# A helical minibinder on an SMI1/KNR4 surface

The site on this SMI1/KNR4 family protein from Yersiniaceae poses a mixed chemical problem. Phenylalanine, leucine and isoleucine side chains lie among charged residues and open stretches of backbone, so a binder has to cover the nonpolar surface without stranding polar groups away from water or a partner.

Target sequence: MNTENKKLSTLIGKIHTIAKSRLAAGYEDRNGINEHQVTPCHHALTLLGGDDFAESYLPFLRNVNGFDLNGVRLFGYFDDKGDERDLRKQLADLKAFPELFPDAFNDWVLIGETDTDILIFNKKNGSYENRDRIGLDRLNESYDDIVGLLISLMPLIE

Starting binder sequence: SDNGLLVNLLRSRAYETDDPEPFIKVAERASKQGQYEVVRNLVKVLREFGGKFSDEAIQEIVELAQ

Predicted structure:
């Protein structure tokens, strides 16, 4: 197991701890995807964002199938792809309306949101991005991998 | 608010433009596909922008949800 996977596992362990501490408030502590989902999830992620995205996001989903904590959401992979928490549902809804969104969206995989921003994987440069939800052309910050993104989200989750 | 990511993105698009035509085209396509909740969400979003979009444009979209 490489260093990046260890960092990811430790960070997701913190996410599980936070979620567990909030179950009484109605939050969910979501398990990673089931073993039967791994191959079809890998294929779906590759179709959505290419090999770089699949290699980075699949380990995350294997440890936690997305989350929704304190208005910070990351989407996951579900057998029912119409599930509102599913990456494919969210992107399909967006791509059904090309008239409304800038061409740059063709380079993005929507992976989540915060109260004020959207979170995407940018296929053009292989990075995760936080962008202002109103001014979509405004890049707030860029991260080389999911670990960097998750670290940036932790203060918002607390 | 009780809004999904798509609705939030529609708000950002409505903030960035005065042109109702892309919204009308989306509503027409959504209505033809039976996606009436999308059409209603478009009406909701456009009304939030206080007169920026004409009553006629909004009404055109409203009728597509019926």
């Amino acid at each position: 197991m490489n260093t990046e996977n260890k960092k990811l596992s430790t960070l997701i362990g913190k996410i599980h701890t936070i979620a567990k501490s909030r179950l009484a408030a109605g939050y969910e502590d979501r398990n990673g995807i089931n073993e039967h989902q791994v191959t079809p999830c890998h294929h779906a992620l590759t179709l959505l964002g290419g090999d770089d995205f699949a290699e980075s996001y699949l380990p995350f989903l294997r440890n936690v199938n997305g989350f929704d904590l304190n208005g910070v959401r990351l989407f996951g992979y579900f057998d029912d792809k119409g599930d509102e928490r599913d990456l494919r549902k969210q992107l399909a809804d967006l791509k059904a309306f090309p008239e409304l969104f800038p061409d740059a969206f063709n380079d993005w995989v929507l992976i989540g949101e915060t109260d004020t921003d959207i979170l995407i994987f940018n296929k053009k440069n292989g990075s995760y991005e936080n962008r202002d939800r109103i001014g979509l052309d405004r890049l707030n910050e860029s991260y080389d991998d999911i670990v960097g993104l998750l670290i940036s989200l932790m203060p918002l989750i607390e | 608010s009780d809004n999904g990511l798509l609705v939030n993105l529609l708000r950002s698009r409505a903030y960035e433009t005065d042109d109702p035509e892309p919204f009308i085209k989306v509503a027409e396509r959504a209505s033809k596909q039976g996606q009436y909740e999308v059409v209603r969400n478009l009406v909701k979003v456009l009304r939030e922008f206080g007169g920026k979009f004409s009553d006629e444009a909004i009404q055109e979209i409203v009728e597509l949800a019926q």

Nothing here is measured at the bench: all structures and effects on binding are model predictions. Each mutant is compared with the baseline, the best design so far, and its replacements carry forward only if it becomes the new baseline. The binder has 66 residues, and all higher residue numbers belong to the target.

## Helices 1 and 2 across the site

With S12->K, predicted affinity is essentially unchanged. Serine hydrogen-bonds to the backbone of target R133 and rests against I134, whereas lysine only grazes I134. The binder also shifts, giving L5 and L9 different partners, which may offset the loss. The starting design remains the baseline.

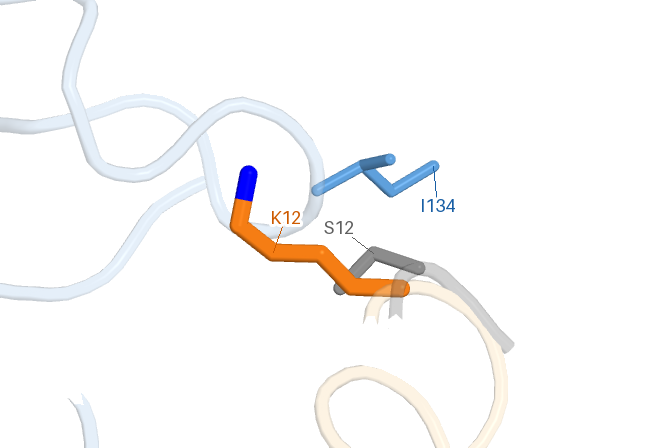
S12->K near target I134, with the old binder laid onto the new pose, the old side chain gray, the new one orange and the target residue blue. These views use one predicted model apiece and draw its polar contacts as dashes; the discussion ignores those that don't recur across predictions.

L10->M with P22->V is computed to be strongly favorable and becomes the baseline. Methionine keeps leucine's contact with target L100, valine touches E99 more lightly than proline, and binder R13 gains a hydrogen bond to the E99 backbone. Removing proline may steady helix 2, or flexible methionine may fit better, but the pair does not separate these effects.

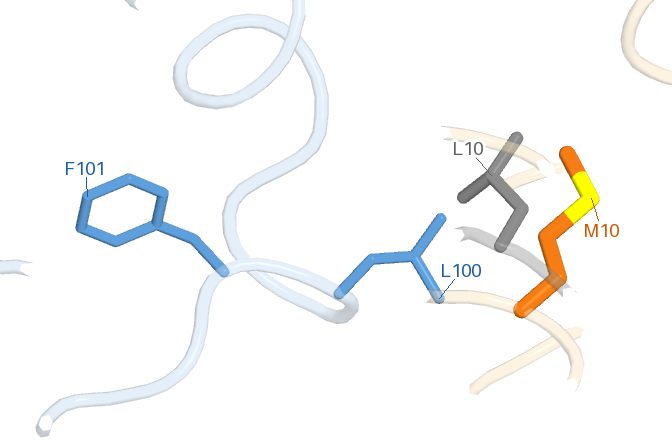
L10->M beside target L100 and F101.

The mutant carrying S1->H and V26->S has lower predicted affinity. Histidine brushes target D68 and G71 from a position with no steady contact before. Valine at 26 spans target F97, E99 and L100, but serine reaches only L100, so a small polar group probably covers this patch poorly.

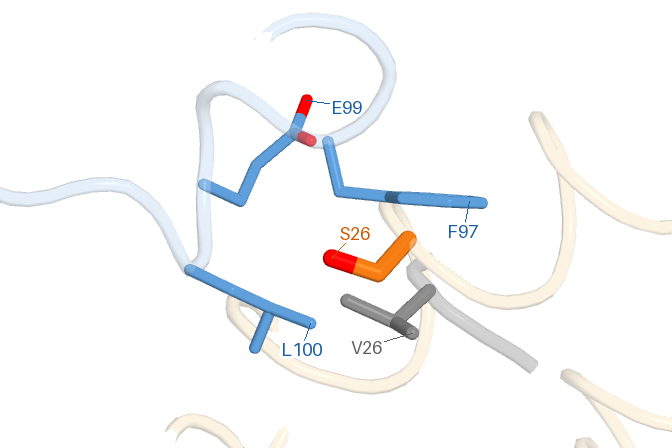
V26->S with target F97, E99 and L100.

N8->M is predicted to stabilize the complex and joins the baseline. Asparagine's hydrogen bond to target R133 disappears, but methionine still lies against that arginine and extends to I118. The added nonpolar contact plausibly outweighs the lost bond.

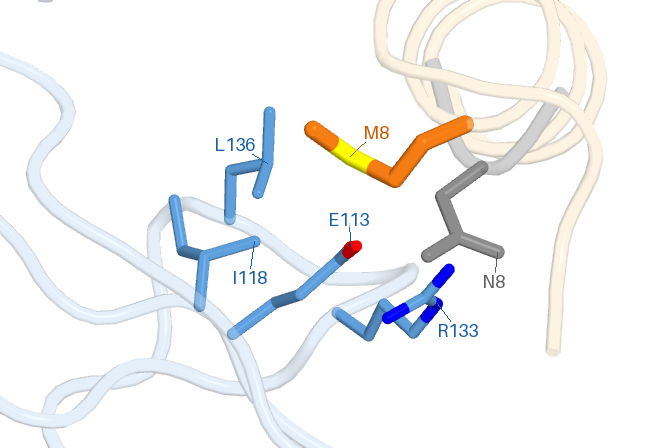
N8->M among target E113, I118, R133 and L136.

## Side chains facing target L100 and R133

Combining M10->I and F23->V is computed to be highly unfavorable. Both original side chains touch target L100, and the mutant cannot be placed reliably, so there are no new contacts to interpret. Both incoming residues branch close to the backbone, a shape that may suit these helices poorly.

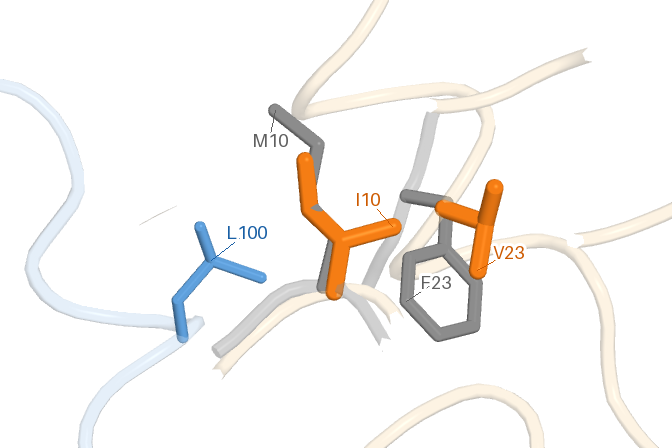
M10->I and F23->V around target L100.

M10->A makes little difference to predicted affinity, and M10 stays. Alanine hardly reaches target L100, while binder R11 picks up a contact with I134. Methionine's fuller contact with L100 therefore appears dispensable here.

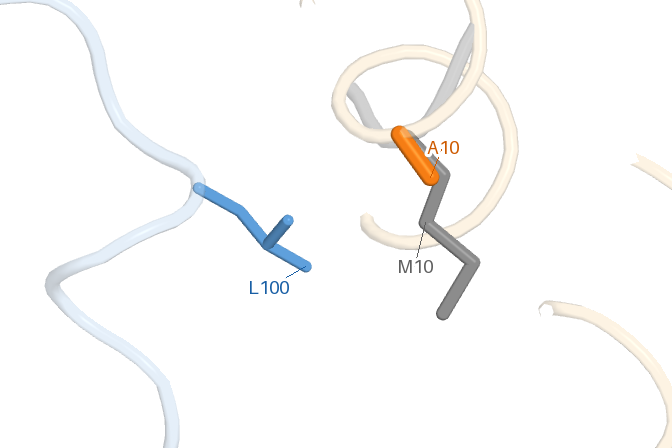
M10->A next to target L100.

Together, M8->Y and R13->P are predicted to destabilize the complex severely. In the baseline, M8 meets target I118 and R133, and R13 bonds to the E99 backbone. The mutant has no trustworthy pose. Proline lacks the amide hydrogen a helix uses and may disrupt helix 1, although tyrosine's bulk could also contribute.

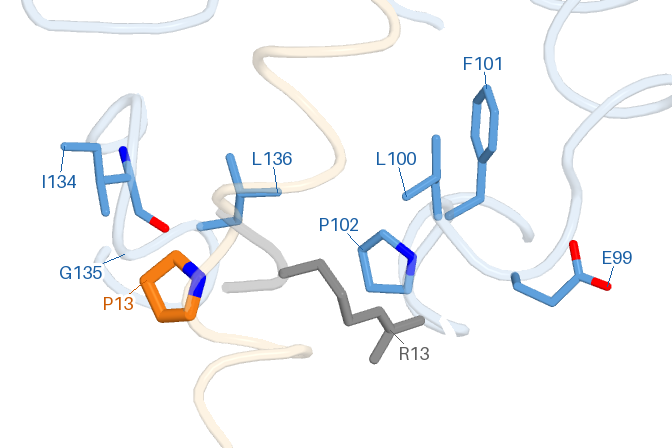
R13->P near target E99, L100 and F101, with the mutant laid onto the earlier design's pose.

M8->I with V22->S is computed to be roughly neutral, and neither is kept. Isoleucine meets target I118 and R133 as methionine does, while serine gives up valine's contact with E99. Unless the effects cancel, position 8 accepts another aliphatic shape and the contact at 22 matters little.

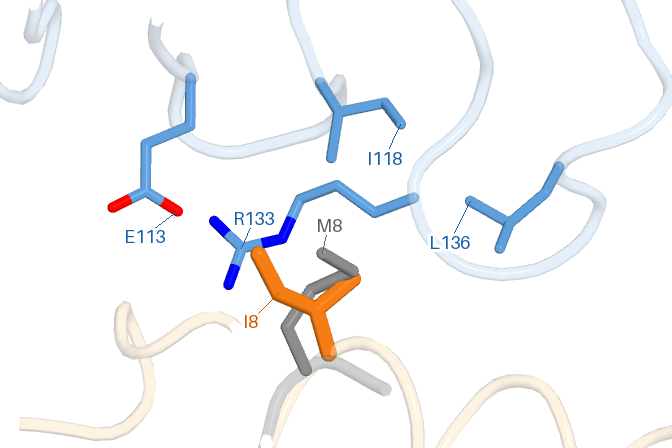
M8->I beside target I118 and R133.

## Around target F97 and F101

Predicted affinity is higher with L9->M and R29->K, and both enter the baseline. M9 retains leucine's contacts with target L100, F101 and F105 and adds L136, while binder L6 gains F101. Lysine reproduces arginine's hydrogen bond to the A96 backbone, contact with F97 and salt bridge to E99. The contacts suggest better nonpolar filling by methionine, though neither replacement is tested alone.

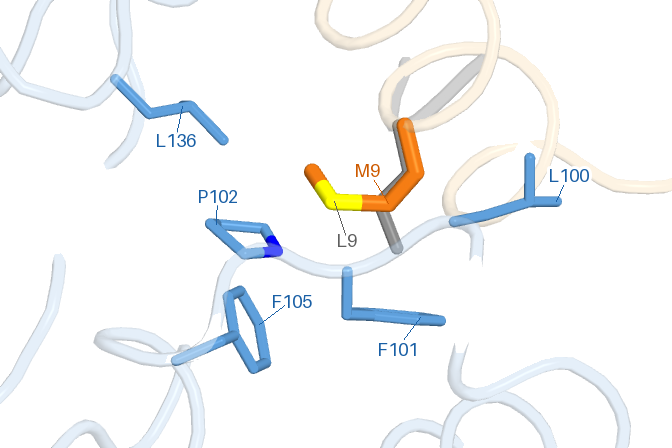
L9->M among target L100, F101, F105 and L136.

The pair L6->V and A30->I is computed to be unfavorable. The shorter valine keeps target D93 and F97 but loses F101. Isoleucine touches F97 as alanine does, yet binder V26 and K29 lose that ring, and K29 also loses its bond to the A96 backbone. Reduced reach at 6 and crowding at 30 are both plausible causes.

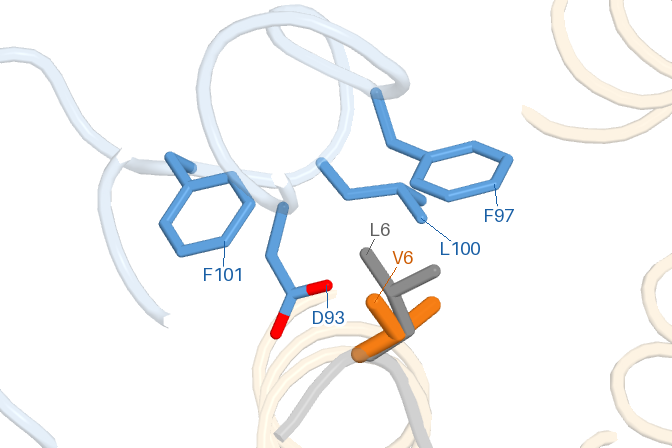
L6->V with target D93, F97, L100 and F101.

With R11->M and A30->F, predicted affinity is much lower. M11 sits more firmly on target I134 than arginine does, and position 30 still meets F97, but binder Q35 and V38 lose their hold on F97. A large ring in alanine's place may prop these neighbours away.

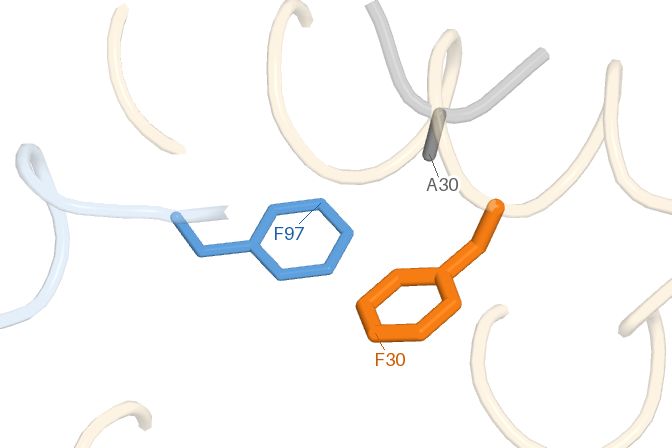
A30->F beside target F97.

R13->K plus A30->E is predicted to destabilize the complex. Lysine exchanges arginine's bond to the target E99 backbone for contact with L100. Glutamate stays against F97, but binder K29 loses that ring and L6 loses D93 and F101. A carboxylate may be costly beside an aromatic ring on an already acidic helix.

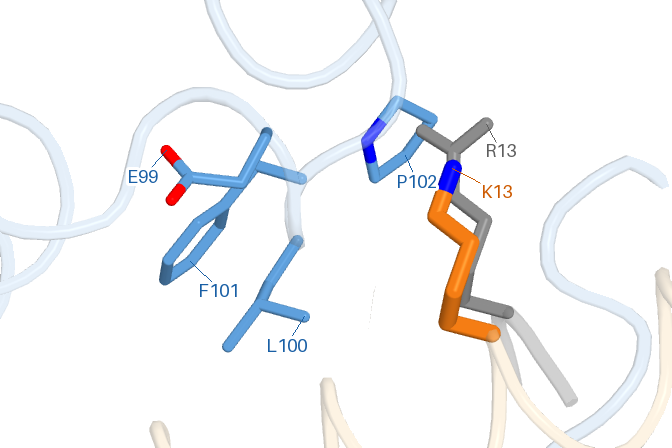
R13->K near target E99, L100, F101 and P102.

The mutant with L6->A and K29->G has far lower predicted affinity. Where leucine covers target D93, F97 and F101, alanine only skims D93 and L100. Glycine forfeits lysine's backbone hydrogen bond, salt bridge and ring contact, and binder V26 and Q35 also leave F97. Both truncations probably cost interface, and glycine may loosen helix 2 as well.

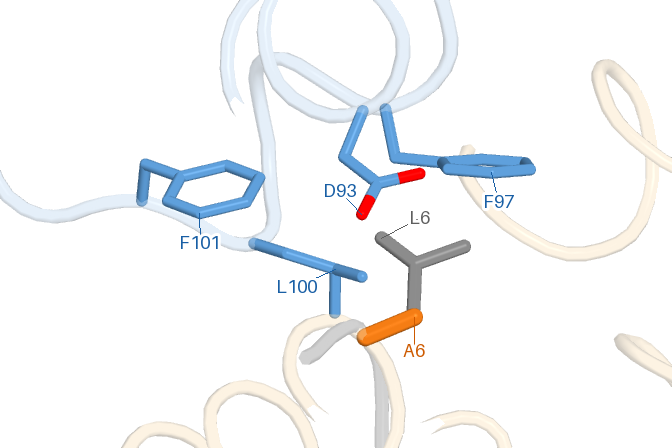
L6->A with target D93, F97, L100 and F101.

V38->F leaves the computed stability of the complex about level, so valine stays. From helix 3, phenylalanine keeps the contact with target F97 and adds L100. There seems to be room for a ring here, with no clear benefit from the extra contact.

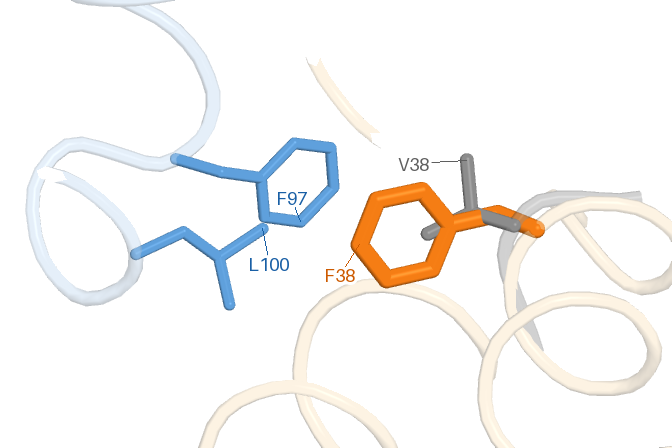
V38->F beside target F97 and L100.

S12->I with V26->K is computed to be strongly unfavorable. In the baseline, S12 bonds to the backbone of target I134, and V26 lies across F97, E99 and L100. No dependable pose emerges for the mutant, so any explanation is tentative: isoleucine has no hydroxyl for that bond, and lysine brings length and charge to a largely nonpolar patch.

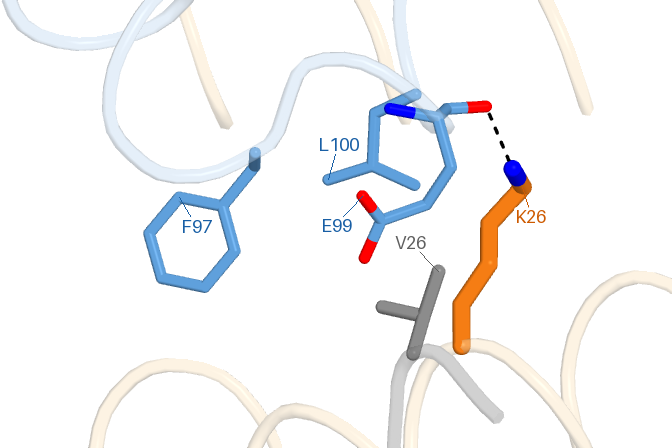
V26->K with target F97, E99 and L100.

## Helix 1 along the target R133 loop

M8->N with R13->K is predicted to stabilize the complex, and this mutant becomes the baseline. Asparagine gives up target I118 but hydrogen-bonds to both the side chain and backbone of R133. Lysine again trades the E99 backbone bond for L100 contact. Since methionine outranks asparagine in an earlier baseline, either K13 supplies the gain or the preference at 8 depends on its neighbours.

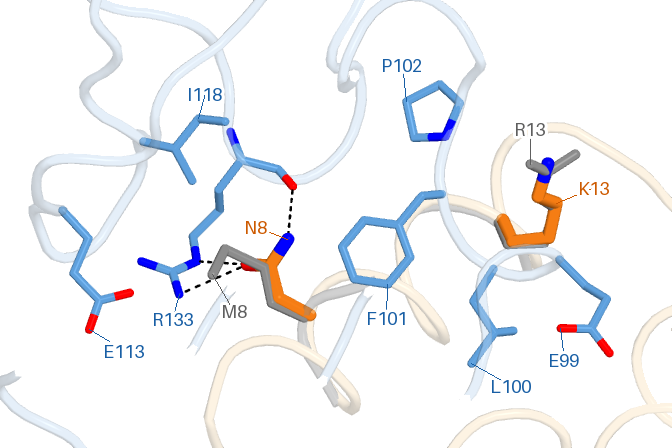
M8->N and R13->K with target E99, L100, I118 and R133.

Predicted affinity is sharply lower with N8->M and M9->P. M8 swaps the hydrogen bonds to target R133 for packing against I118, R133 and L136. Proline keeps L100 and F101 but loses L136, and binder L5 comes away from Q90, F101 and L110. Because earlier baselines accommodate M8, distortion of helix 1 by proline is the likelier cause.

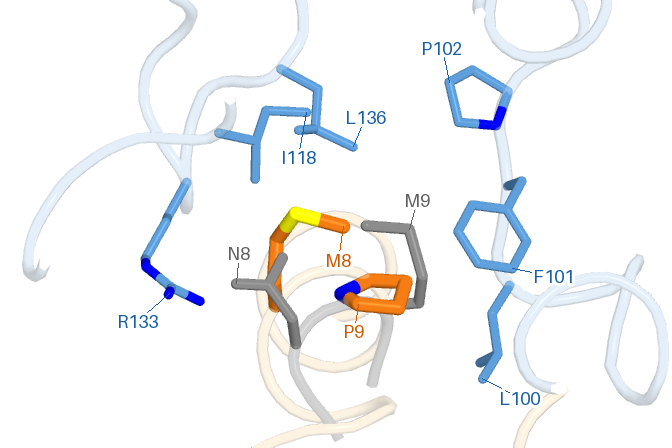
M9->P and N8->M among target L100, F101, I118, R133 and L136.

N8->F and S12->L together are predicted to destabilize the complex greatly. Phenylalanine lies on target I118 and R133 without asparagine's hydrogen bonds. Leucine keeps L136 but loses serine's backbone bond and contact with I134, which binder R11 also leaves. Bulky nonpolar groups at both positions may crowd the loop and leave its backbone unpartnered.

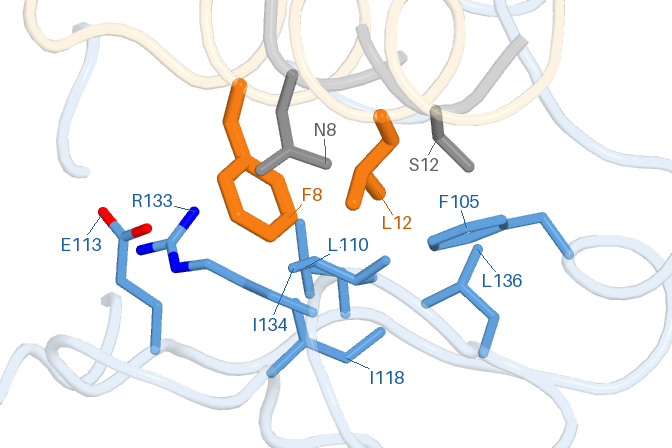
N8->F and S12->L near target I118, R133, I134 and L136.

## The whole interface

The best design overall is the M8->N, R13->K mutant. It differs from the start by L9->M, L10->M, R13->K, P22->V and R29->K. Its predicted affinity is much higher than the start's, and its interface is modelled with confidence.

Final binder sequence: SDNGLLVNMMRSKAYETDDPEVFIKVAEKASKQGQYEVVRNLVKVLREFGGKFSDEAIQEIVELAQ

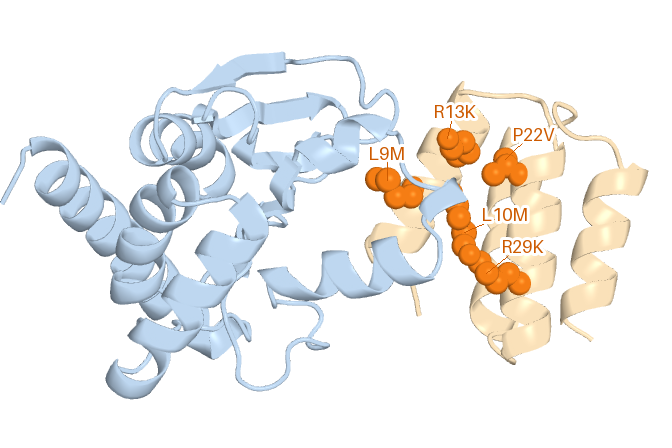
The whole final complex, with the target pale blue, the binder pale orange and side chains that differ from the start as orange spheres.

The predictions favor a nonpolar cover over target F97, L100 and F101, built from leucine at binder position 6, methionine at 9 and valine at 26, with L5 and F23 alongside and a small alanine at 30. At the rim, they favor a positive side chain at 29 that reaches target E99 and the A96 backbone, and lysine at 13 against L100. Along the target R133 loop, N8 and S12 supply hydrogen bonds, although aliphatic residues also serve at 8 and lysine is tolerated at 12 in the starting design. Position 10 tolerates alanine, 22 serine and 38 phenylalanine.

The warnings come from paired replacements, so individual blame is uncertain. The predictions disfavor proline within helix 1, shorter side chains at 6, glycine at 29, polar or charged residues at 26, bulk or negative charge at 30, isoleucine at 10 combined with valine at 23, and large nonpolar groups at 8 and 12 together.